# Recognizing a histidine and its acidic neighbours on CutA

A histidine stands on a helix of CutA, a divalent-cation tolerance protein from Pseudoalteromonas, with a small nonpolar patch and several acidic side chains nearby. Here an antibody Fv is varied against that surface, and each candidate is compared with the best so far, the working design. All structures and binding outcomes come from computation, not measurement.

Target sequence: MQLNEHTLGSKLSFDTIWAQRNSRQNTMSTPYRLVMTTCDSKDNAKHIAAHLVLNKLAACVNILPQLESIYMWQGEVTQSDEFKLLIKTKSALVNDVIEVIQTEHSYDVPEVQVIEITDGAQQYFNWMEEVLN

Starting Fv: VH: QVQLVQSGAEVKKPGSSVKVSCKASGYIVSDQRLHWVRQAPGQGLEWIGYIFYSRGRLEYNQNFKDKATITADESTNTAYMELSSLRSEDTAFYFCARIKPENSYWGQGTTVTVSS VL: DIQLTQSPSSLSASVGDRVTMSCKSSQSLLYLIIGSSYLAWYQQKPGKAPKLLIYWADKLASGVPSRFSGSGSGTDFTLTISSLQPEDIATYYCHQDYSGHTFGGGTKLEIK

Backbone model:
Amino acid sequence: MQLNEHTLGSKLSFDTIWAQRNSRQNTMSTPYRLVMTTCDSKDNAKHIAAHLVLNKLAACVNILPQLESIYMWQGEVTQSDEFKLLIKTKSALVNDVIEVIQTEHSYDVPEVQVIEITDGAQQYFNWMEEVLN
Amino acid sequence: QVQLVQSGAEVKKPGSSVKVSCKASGYIVSDQRLHWVRQAPGQGLEWIGYIFYSRGRLEYNQNFKDKATITADESTNTAYMELSSLRSEDTAFYFCARIKPENSYWGQGTTVTVSS
Amino acid sequence: DIQLTQSPSSLSASVGDRVTMSCKSSQSLLYLIIGSSYLAWYQQKPGKAPKLLIYWADKLASGVPSRFSGSGSGTDFTLTISSLQPEDIATYYCHQDYSGHTFGGGTKLEIK
């Protein structure tokens, strides 16, 4: 919706309300994290996932079906079949999660990224807290 | 291409200390677990501990907790193990190793001899 | 702590023989969900560092000859050499990383 900035009678009140509403939309991240890694085999993916869940370092690990990864390698477009892990955890355990991935992963330099979870269903977060260390 | 090269043999007197180095090439030593393993003459392999420097992790076999100190130096890509209060039963071959489920790389070993 | 017991402690065989050796764990190394056991086999030749042969009980490590195989699950594990070669003279160790790190006492293999 277009705003009419030169409407004198309502401009100050409208601008004040708009600023207050927009400042509340700047939410902080939750203590929860999504960690991602990519494996070249289902066996390695399952081993990492099981290790994380059984040691209460992850509440859940999704193993996405075999992916096609396309990337440039040594000047050539290369394709590989891989598995993606989506690891649901909390910030306090991220260091432990990354250690397990780097240790148990078949690659010498595994892909590992940590993504902040900014919002979510509180009942799901409560469950995560119950099952995590 | 991954290589672990250890410092040379050491002859030490009882009560002294020794520091063995393990220089990595082909990977960044602080980004993986680096293990130390002992083998006394004619004996089997005994795990001492590991460091995962970038993750701030140190783990020791309970039997070595007061004997060994494991450290690393990112600037030289080198791990170290110091043995304190040496006794004759500390005479052994000492290995550093990068151990992953599907592959492992081992240093050549360092002989530490403790004798008066 | 998990204890690994290897048997026999030494073994003598002829070139071409099928050779087996055992590793027994004081507790299960099995992750039931995935059906895999956290047991590795290493070969160590005199004066050399150990070399990985088998991981997760039955997976052959890269570059290892196919005459080597591992079997077993949970607490009882076997390393097999289907046709012994002269270069297989070594001591063989099992290793677990299910909880902490433990090596077995080793099986020394000699050629008759």

Numbering is sequential along each chain. Binder residues are marked VH or VL, and unmarked residues belong to CutA.

In the starting model, VL Y38 and VL W56 lie against the histidine, H47, while VL Y31 covers A50, H51 and L54. VH faces a second helix and the following loop, pairing arginines with D96, E99 and D108.

## 1. VH R33I and VH R55E

Combining VH R33I with VH R55E brings a large predicted loss. VH R33 originally forms a salt bridge with E99 and a hydrogen bond to T103, while VH R55 bonds to N95 and lies along I98 and E99. The candidate cannot be placed reliably, but removing positive charges and adding a carboxylate near E99 is plausibly unfavorable.

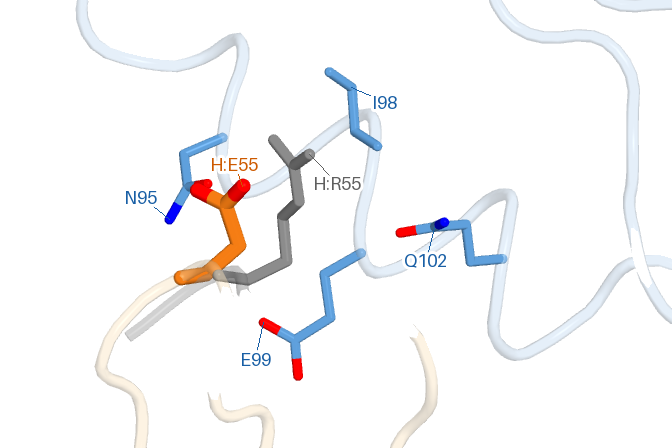
VH R55E is laid onto the earlier design's pose near N95, I98, E99 and Q102, with the old side chain gray, the new one orange and target residues blue. Throughout, dashed lines are the polar contacts of just the one model drawn; the description keeps to bonds found in a majority of the models.

## 2. VH R57K, VH E102Q and VL Y31S

VH R57K, VH E102Q and VL Y31S leave the prediction essentially unchanged. Lysine preserves the salt bridges to D96 and E99, and VH residue 102 only grazes N44 and S106 in either form. Serine gives up most of the tyrosine's packing, while VL I33 replaces VL I34 against A50. That ring seems dispensable, but the starting design stays.

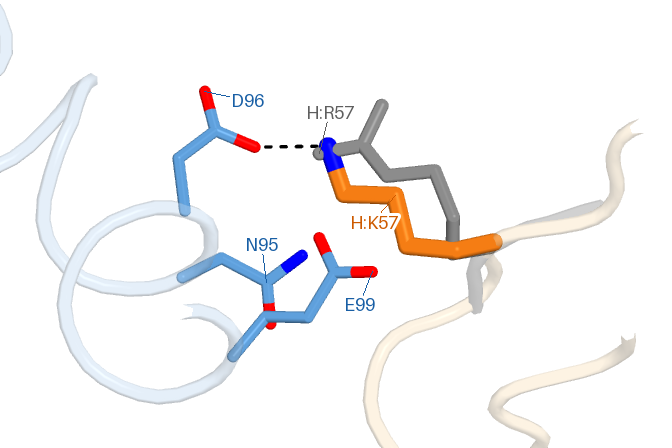
VH R57K is shown with N95, D96 and E99.

## 3. VH Q32H and VL I34Y

The pair VH Q32H and VL I34Y gives a predicted loss. In the working design, the glutamine hydrogen-bonds to the backbone of Q102 and D108, and the isoleucine rests on K46, H47 and A50. Rings may fit these places poorly, although no dependable pose is available to show it.

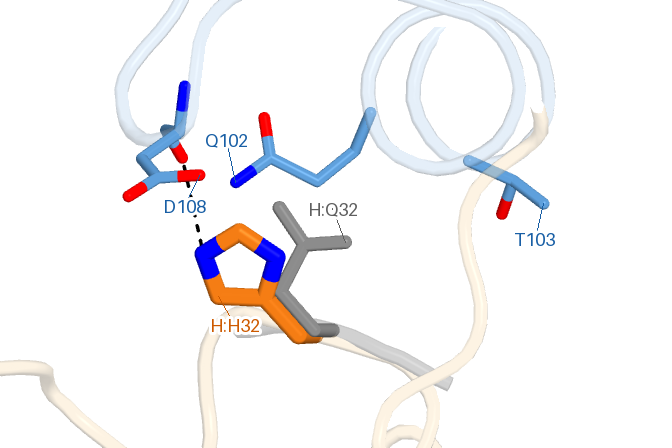
VH Q32H appears beside Q102, T103 and D108.

## 4. VL Y31Q, VL S36L and VL K59S

With VL Y31Q, VL S36L and VL K59S comes a predicted gain, and all three enter the working design. Leucine packs against D43, where the old serine had no stable contact, and glutamine retains only the L54 contact. The salt bridge from VL K59 to D43 disappears.

VH adjusts too. VH F52 reaches T103, VH K100 reaches S106 and VH R55 bonds to Q102, while hydrogen bonds to T103, E99 and N95 lapse. Added packing may outweigh the lost polar contacts, but no mutation can be credited alone.

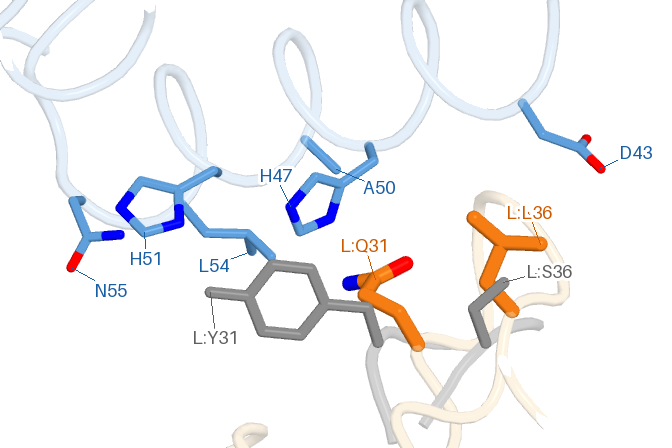
VL Y31Q and VL S36L are drawn with D43, H47, A50, H51 and L54.

## 5. VH F52R and VL I34V

VH F52R with VL I34V produces a predicted loss. Arginine still lies on E99 and Q102 and bonds to the latter, but lacks the phenylalanine's contact with T103. The shorter valine holds K46 and lets go of A50. VH R55 also loses its bond to Q102, and VH K100 its packing on S106. Thinner packing is a likely cause.

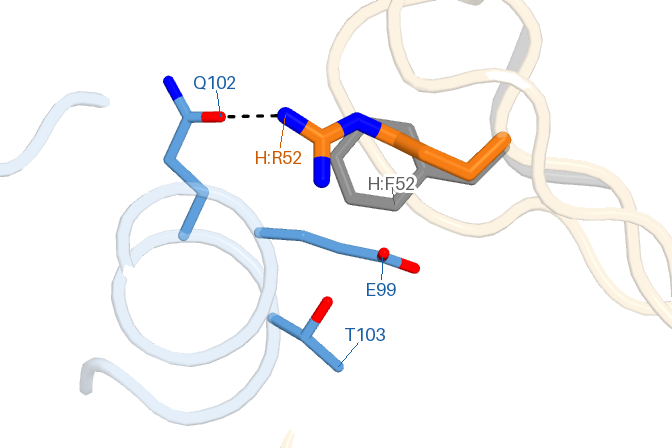
VH F52R is shown with E99, Q102 and T103.

## 6. VH R33Q and VH R98K

The candidate carrying VH R33Q and VH R98K shows a predicted loss. Lysine keeps the salt bridge to D108, whereas glutamine exchanges the one to E99 for a hydrogen bond to T103. Other VH contacts with T103, N44 and S106 fall away, though VH K100 gains a bond to the T103 backbone. The missing charge may matter on this acidic surface.

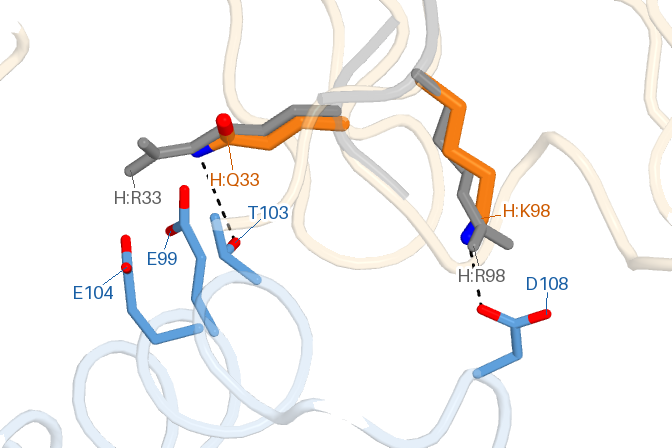
VH R33Q and VH R98K appear with E99, T103, E104 and D108.

## 7. VH R57K and VL Y38S

Together, VH R57K and VL Y38S cause a large predicted loss, with no trustworthy pose. The arginine normally pairs with D96 and E99, and the tyrosine both packs against H47 and hydrogen-bonds to it. Because candidate 2 tolerates the same lysine, suspicion falls on the serine, probably too short to reach the histidine.

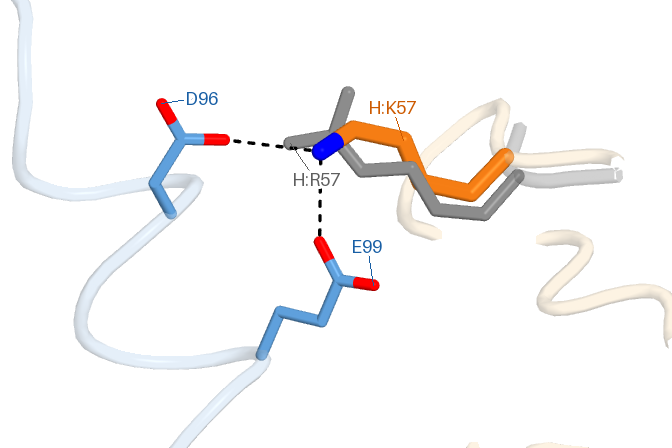
VH R57K is drawn beside D96 and E99.

## 8. VH R55S and VL Q31L

VH R55S and VL Q31L yield a large predicted gain and are carried forward. Serine surrenders the arginine's hydrogen bonds to N95 and Q102 and its packing, merely brushing E99. Leucine meets L54 as glutamine does, but with a nonpolar surface. VH P101 gains contact with H47, while some packing on S106 and N44 goes.

A better hydrophobic match may help, as may having no long arginine to immobilize there. The contacts alone do not explain the size of the gain.

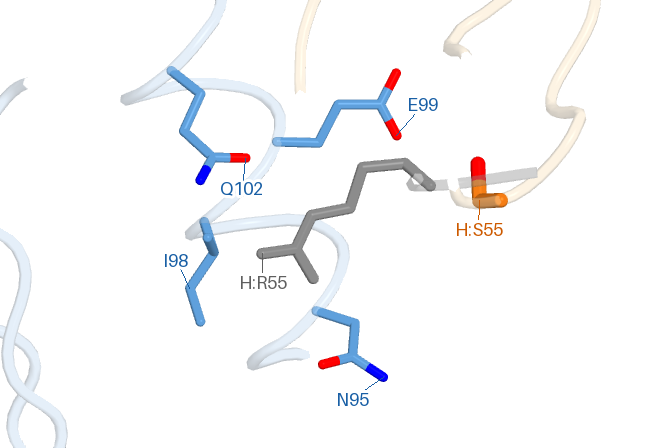
VH R55S is shown with N95, I98, E99 and Q102.

## 9. VH F52R and VH R57K

For VH F52R with VH R57K, the result is a predicted loss. The new arginine forms a salt bridge to E99 but abandons T103, and the lysine fails to keep its predecessor's hold on E99. The ion pair has simply moved, apparently at the cost of aromatic packing.

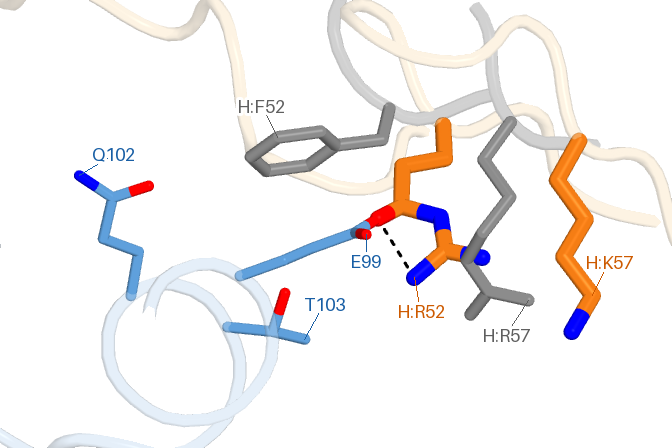
VH F52R and VH R57K appear with E99, Q102 and T103.

## 10. VH R33K and VL L32P

Pairing VH R33K with VL L32P gives a predicted gain, and the working design adopts both. At this stage the arginine pairs with E99 and E104; lysine keeps the E104 bridge and the packing on T103. VH K100 adds a bond to the T103 backbone, though it also does so in losing candidates. VL residue 32 has no lasting target contact in either form, so any benefit from proline may lie in loop shape.

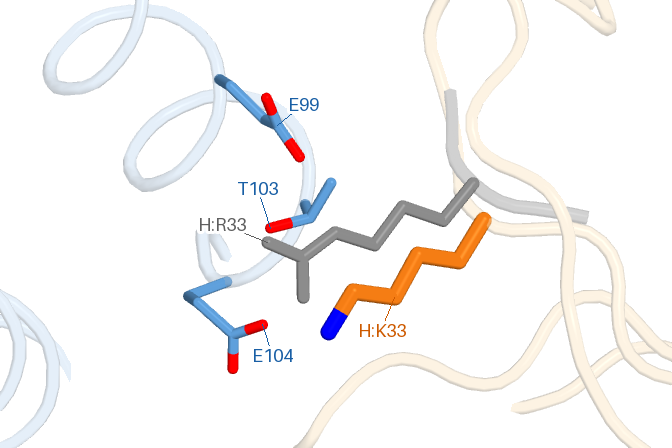
VH R33K is drawn with E99, T103 and E104.

## 11. VH R98G, VL L31D and VL W56K

VH R98G, VL L31D and VL W56K lead to a large predicted loss. The original residues supply the D108 salt bridge, the L54 contact and a broad ring against D43, N44 and H47. The new pose is uncertain, and any of the mutations could be costly: glycine deletes a charge, and the others put charges in place of nonpolar packing.

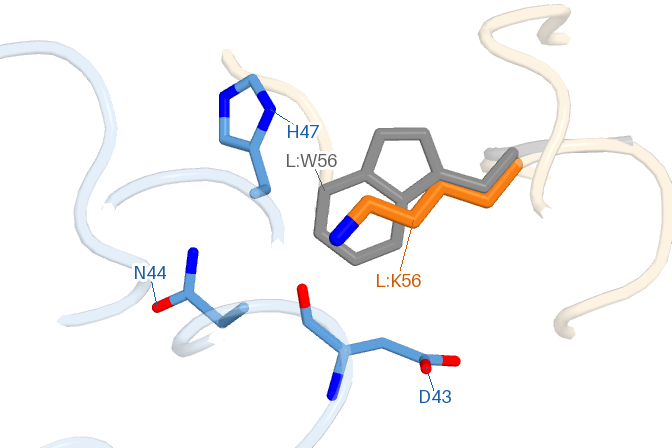
VL W56K is laid onto the earlier design's pose near D43, N44 and H47.

## 12. VH I28T and VH L58T

The mutations VH I28T and VH L58T register a predicted loss. Neither position touches the target consistently, before or after. Yet VH Q32 loses its bond to the D108 backbone and VH R57 its bridge to D96, while VH D31 meets Q102. The effect is presumably indirect, perhaps through loop support.

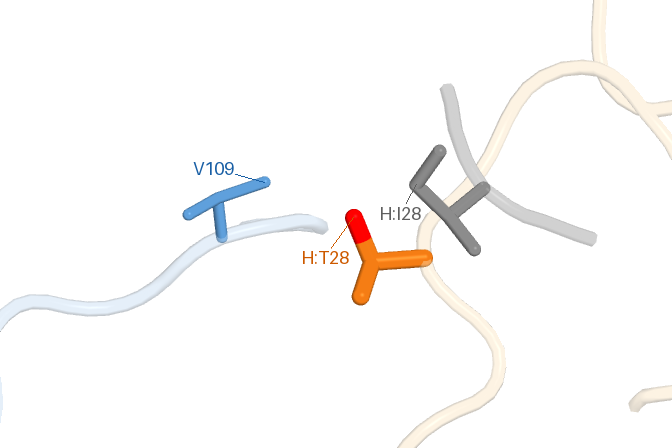
VH I28T is shown with V109.

## 13. VH F52E, VL L31V and VL W56H

With VH F52E, VL L31V and VL W56H, the predicted loss is large. Glutamate replaces packing on E99 and T103 with a negative charge close to E99. Valine scarcely reaches L54, and histidine only skims D43, leaving N44 and H47. Several polar VH contacts also break, despite new packing by VH V29. Repulsion and undersized side chains may both contribute.

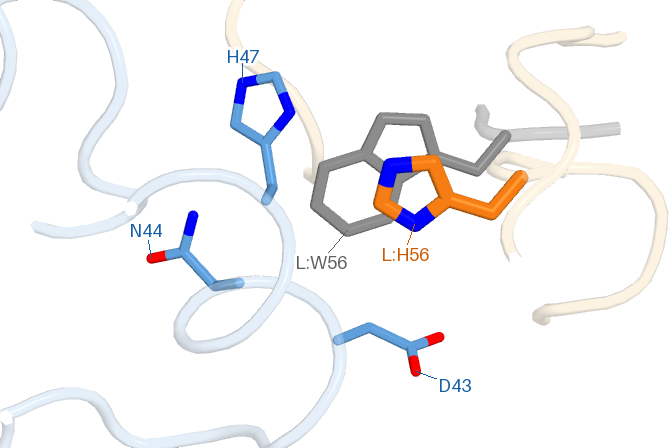
VL W56H appears beside D43, N44 and H47.

## 14. VH R57K, VH S104A and VL D58S

VH R57K, VH S104A and VL D58S are neutral in the prediction and are not kept. Lysine holds the E99 salt bridge but not the one to D96, and the other two positions remain without stable contacts. VH S55 trades a hydrogen bond to E99 for packing. The D96 bridge appears expendable here.

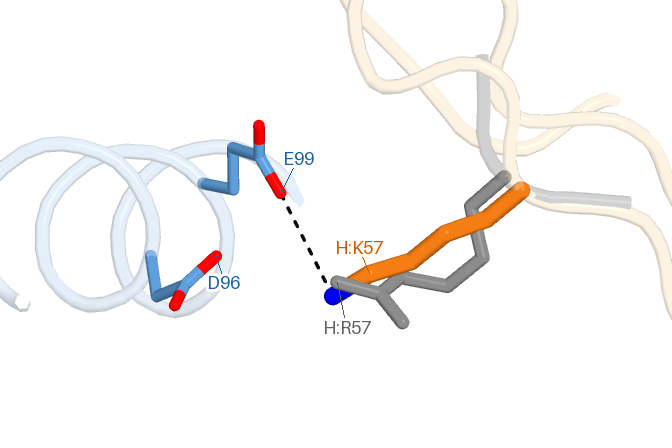
VH R57K is shown near D96 and E99.

## 15. VH K100H and VL W56N

VH K100H together with VL W56N results in a large predicted loss and no reliable pose. The working design's lysine bonds to the backbone of Q102, T103 and H105, near the end of a helix, where exposed carbonyls typically welcome a cation. Histidine is unlikely to reproduce this, and asparagine offers H47 much less surface than tryptophan. Their effects cannot be separated.

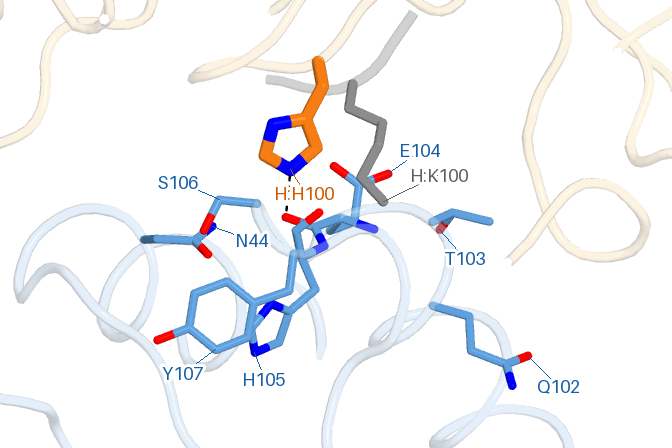
VH K100H is drawn with N44 and the stretch from Q102 to Y107.

## 16. VL L31F and VL Y38S

Introducing VL L31F and VL Y38S gives a large predicted loss. Phenylalanine keeps the L54 contact and extends to H47, but serine loses both the tyrosine's packing and its hydrogen bond there. VL D97 also ends up near the like-charged E104. Read alongside candidate 7, this points to a role for VL Y38 that a neighbouring ring does not replace.

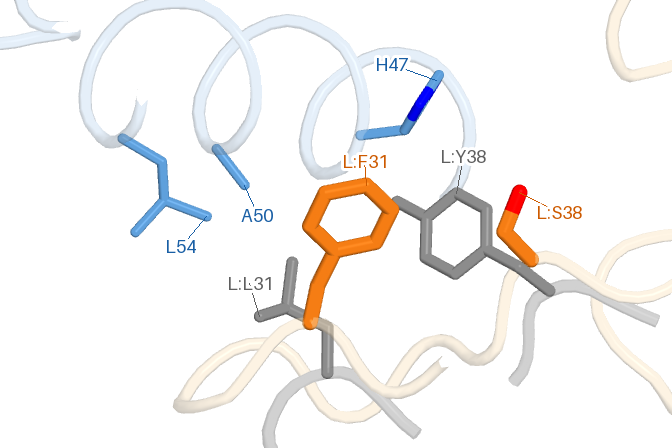
VL L31F and VL Y38S appear with H47, A50 and L54.

## What CutA asks of a binder

Candidate 10 is the best design overall, a large predicted gain over the start with a confidently modelled interface. It carries VH R33K, VH R55S, VL Y31L, VL L32P, VL S36L and VL K59S.

Final Fv: VH: QVQLVQSGAEVKKPGSSVKVSCKASGYIVSDQKLHWVRQAPGQGLEWIGYIFYSSGRLEYNQNFKDKATITADESTNTAYMELSSLRSEDTAFYFCARIKPENSYWGQGTTVTVSS VL: DIQLTQSPSSLSASVGDRVTMSCKSSQSLLLPIIGLSYLAWYQQKPGKAPKLLIYWADSLASGVPSRFSGSGSGTDFTLTISSLQPEDIATYYCHQDYSGHTFGGGTKLEIK

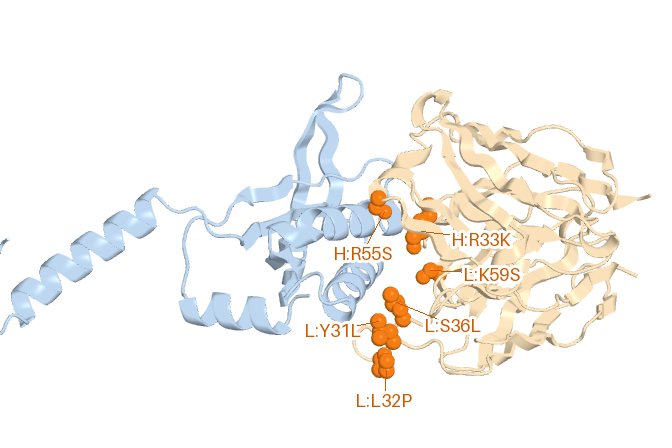
The final complex shows CutA in pale blue and the Fv in pale orange, with side chains that differ from the start as orange spheres.

Because mutations always come in groups, preferences at single positions are inferences. Around H47, the predictions favor an aromatic enclosure of VL Y38 and VL W56, flanked by aliphatic side chains: VL L36 at D43, VL I34 at K46 and A50, and VL L31 at L54.

On the acidic side, they favor well-placed cations, with VH K33 at E104, arginine or lysine at VH 57 for E99, VH R98 at D108 and VH K100 at the helix end. VH Q32 adds backbone hydrogen bonds. More positive charge is not always preferred, since the best design has phenylalanine at VH 52 and a small serine at VH 55.

The predictions disfavor shrinking the rings around H47, placing carboxylates near E99 and removing the charge at VH 33. Even positions without target contact, such as VH I28 and VH L58, call for care.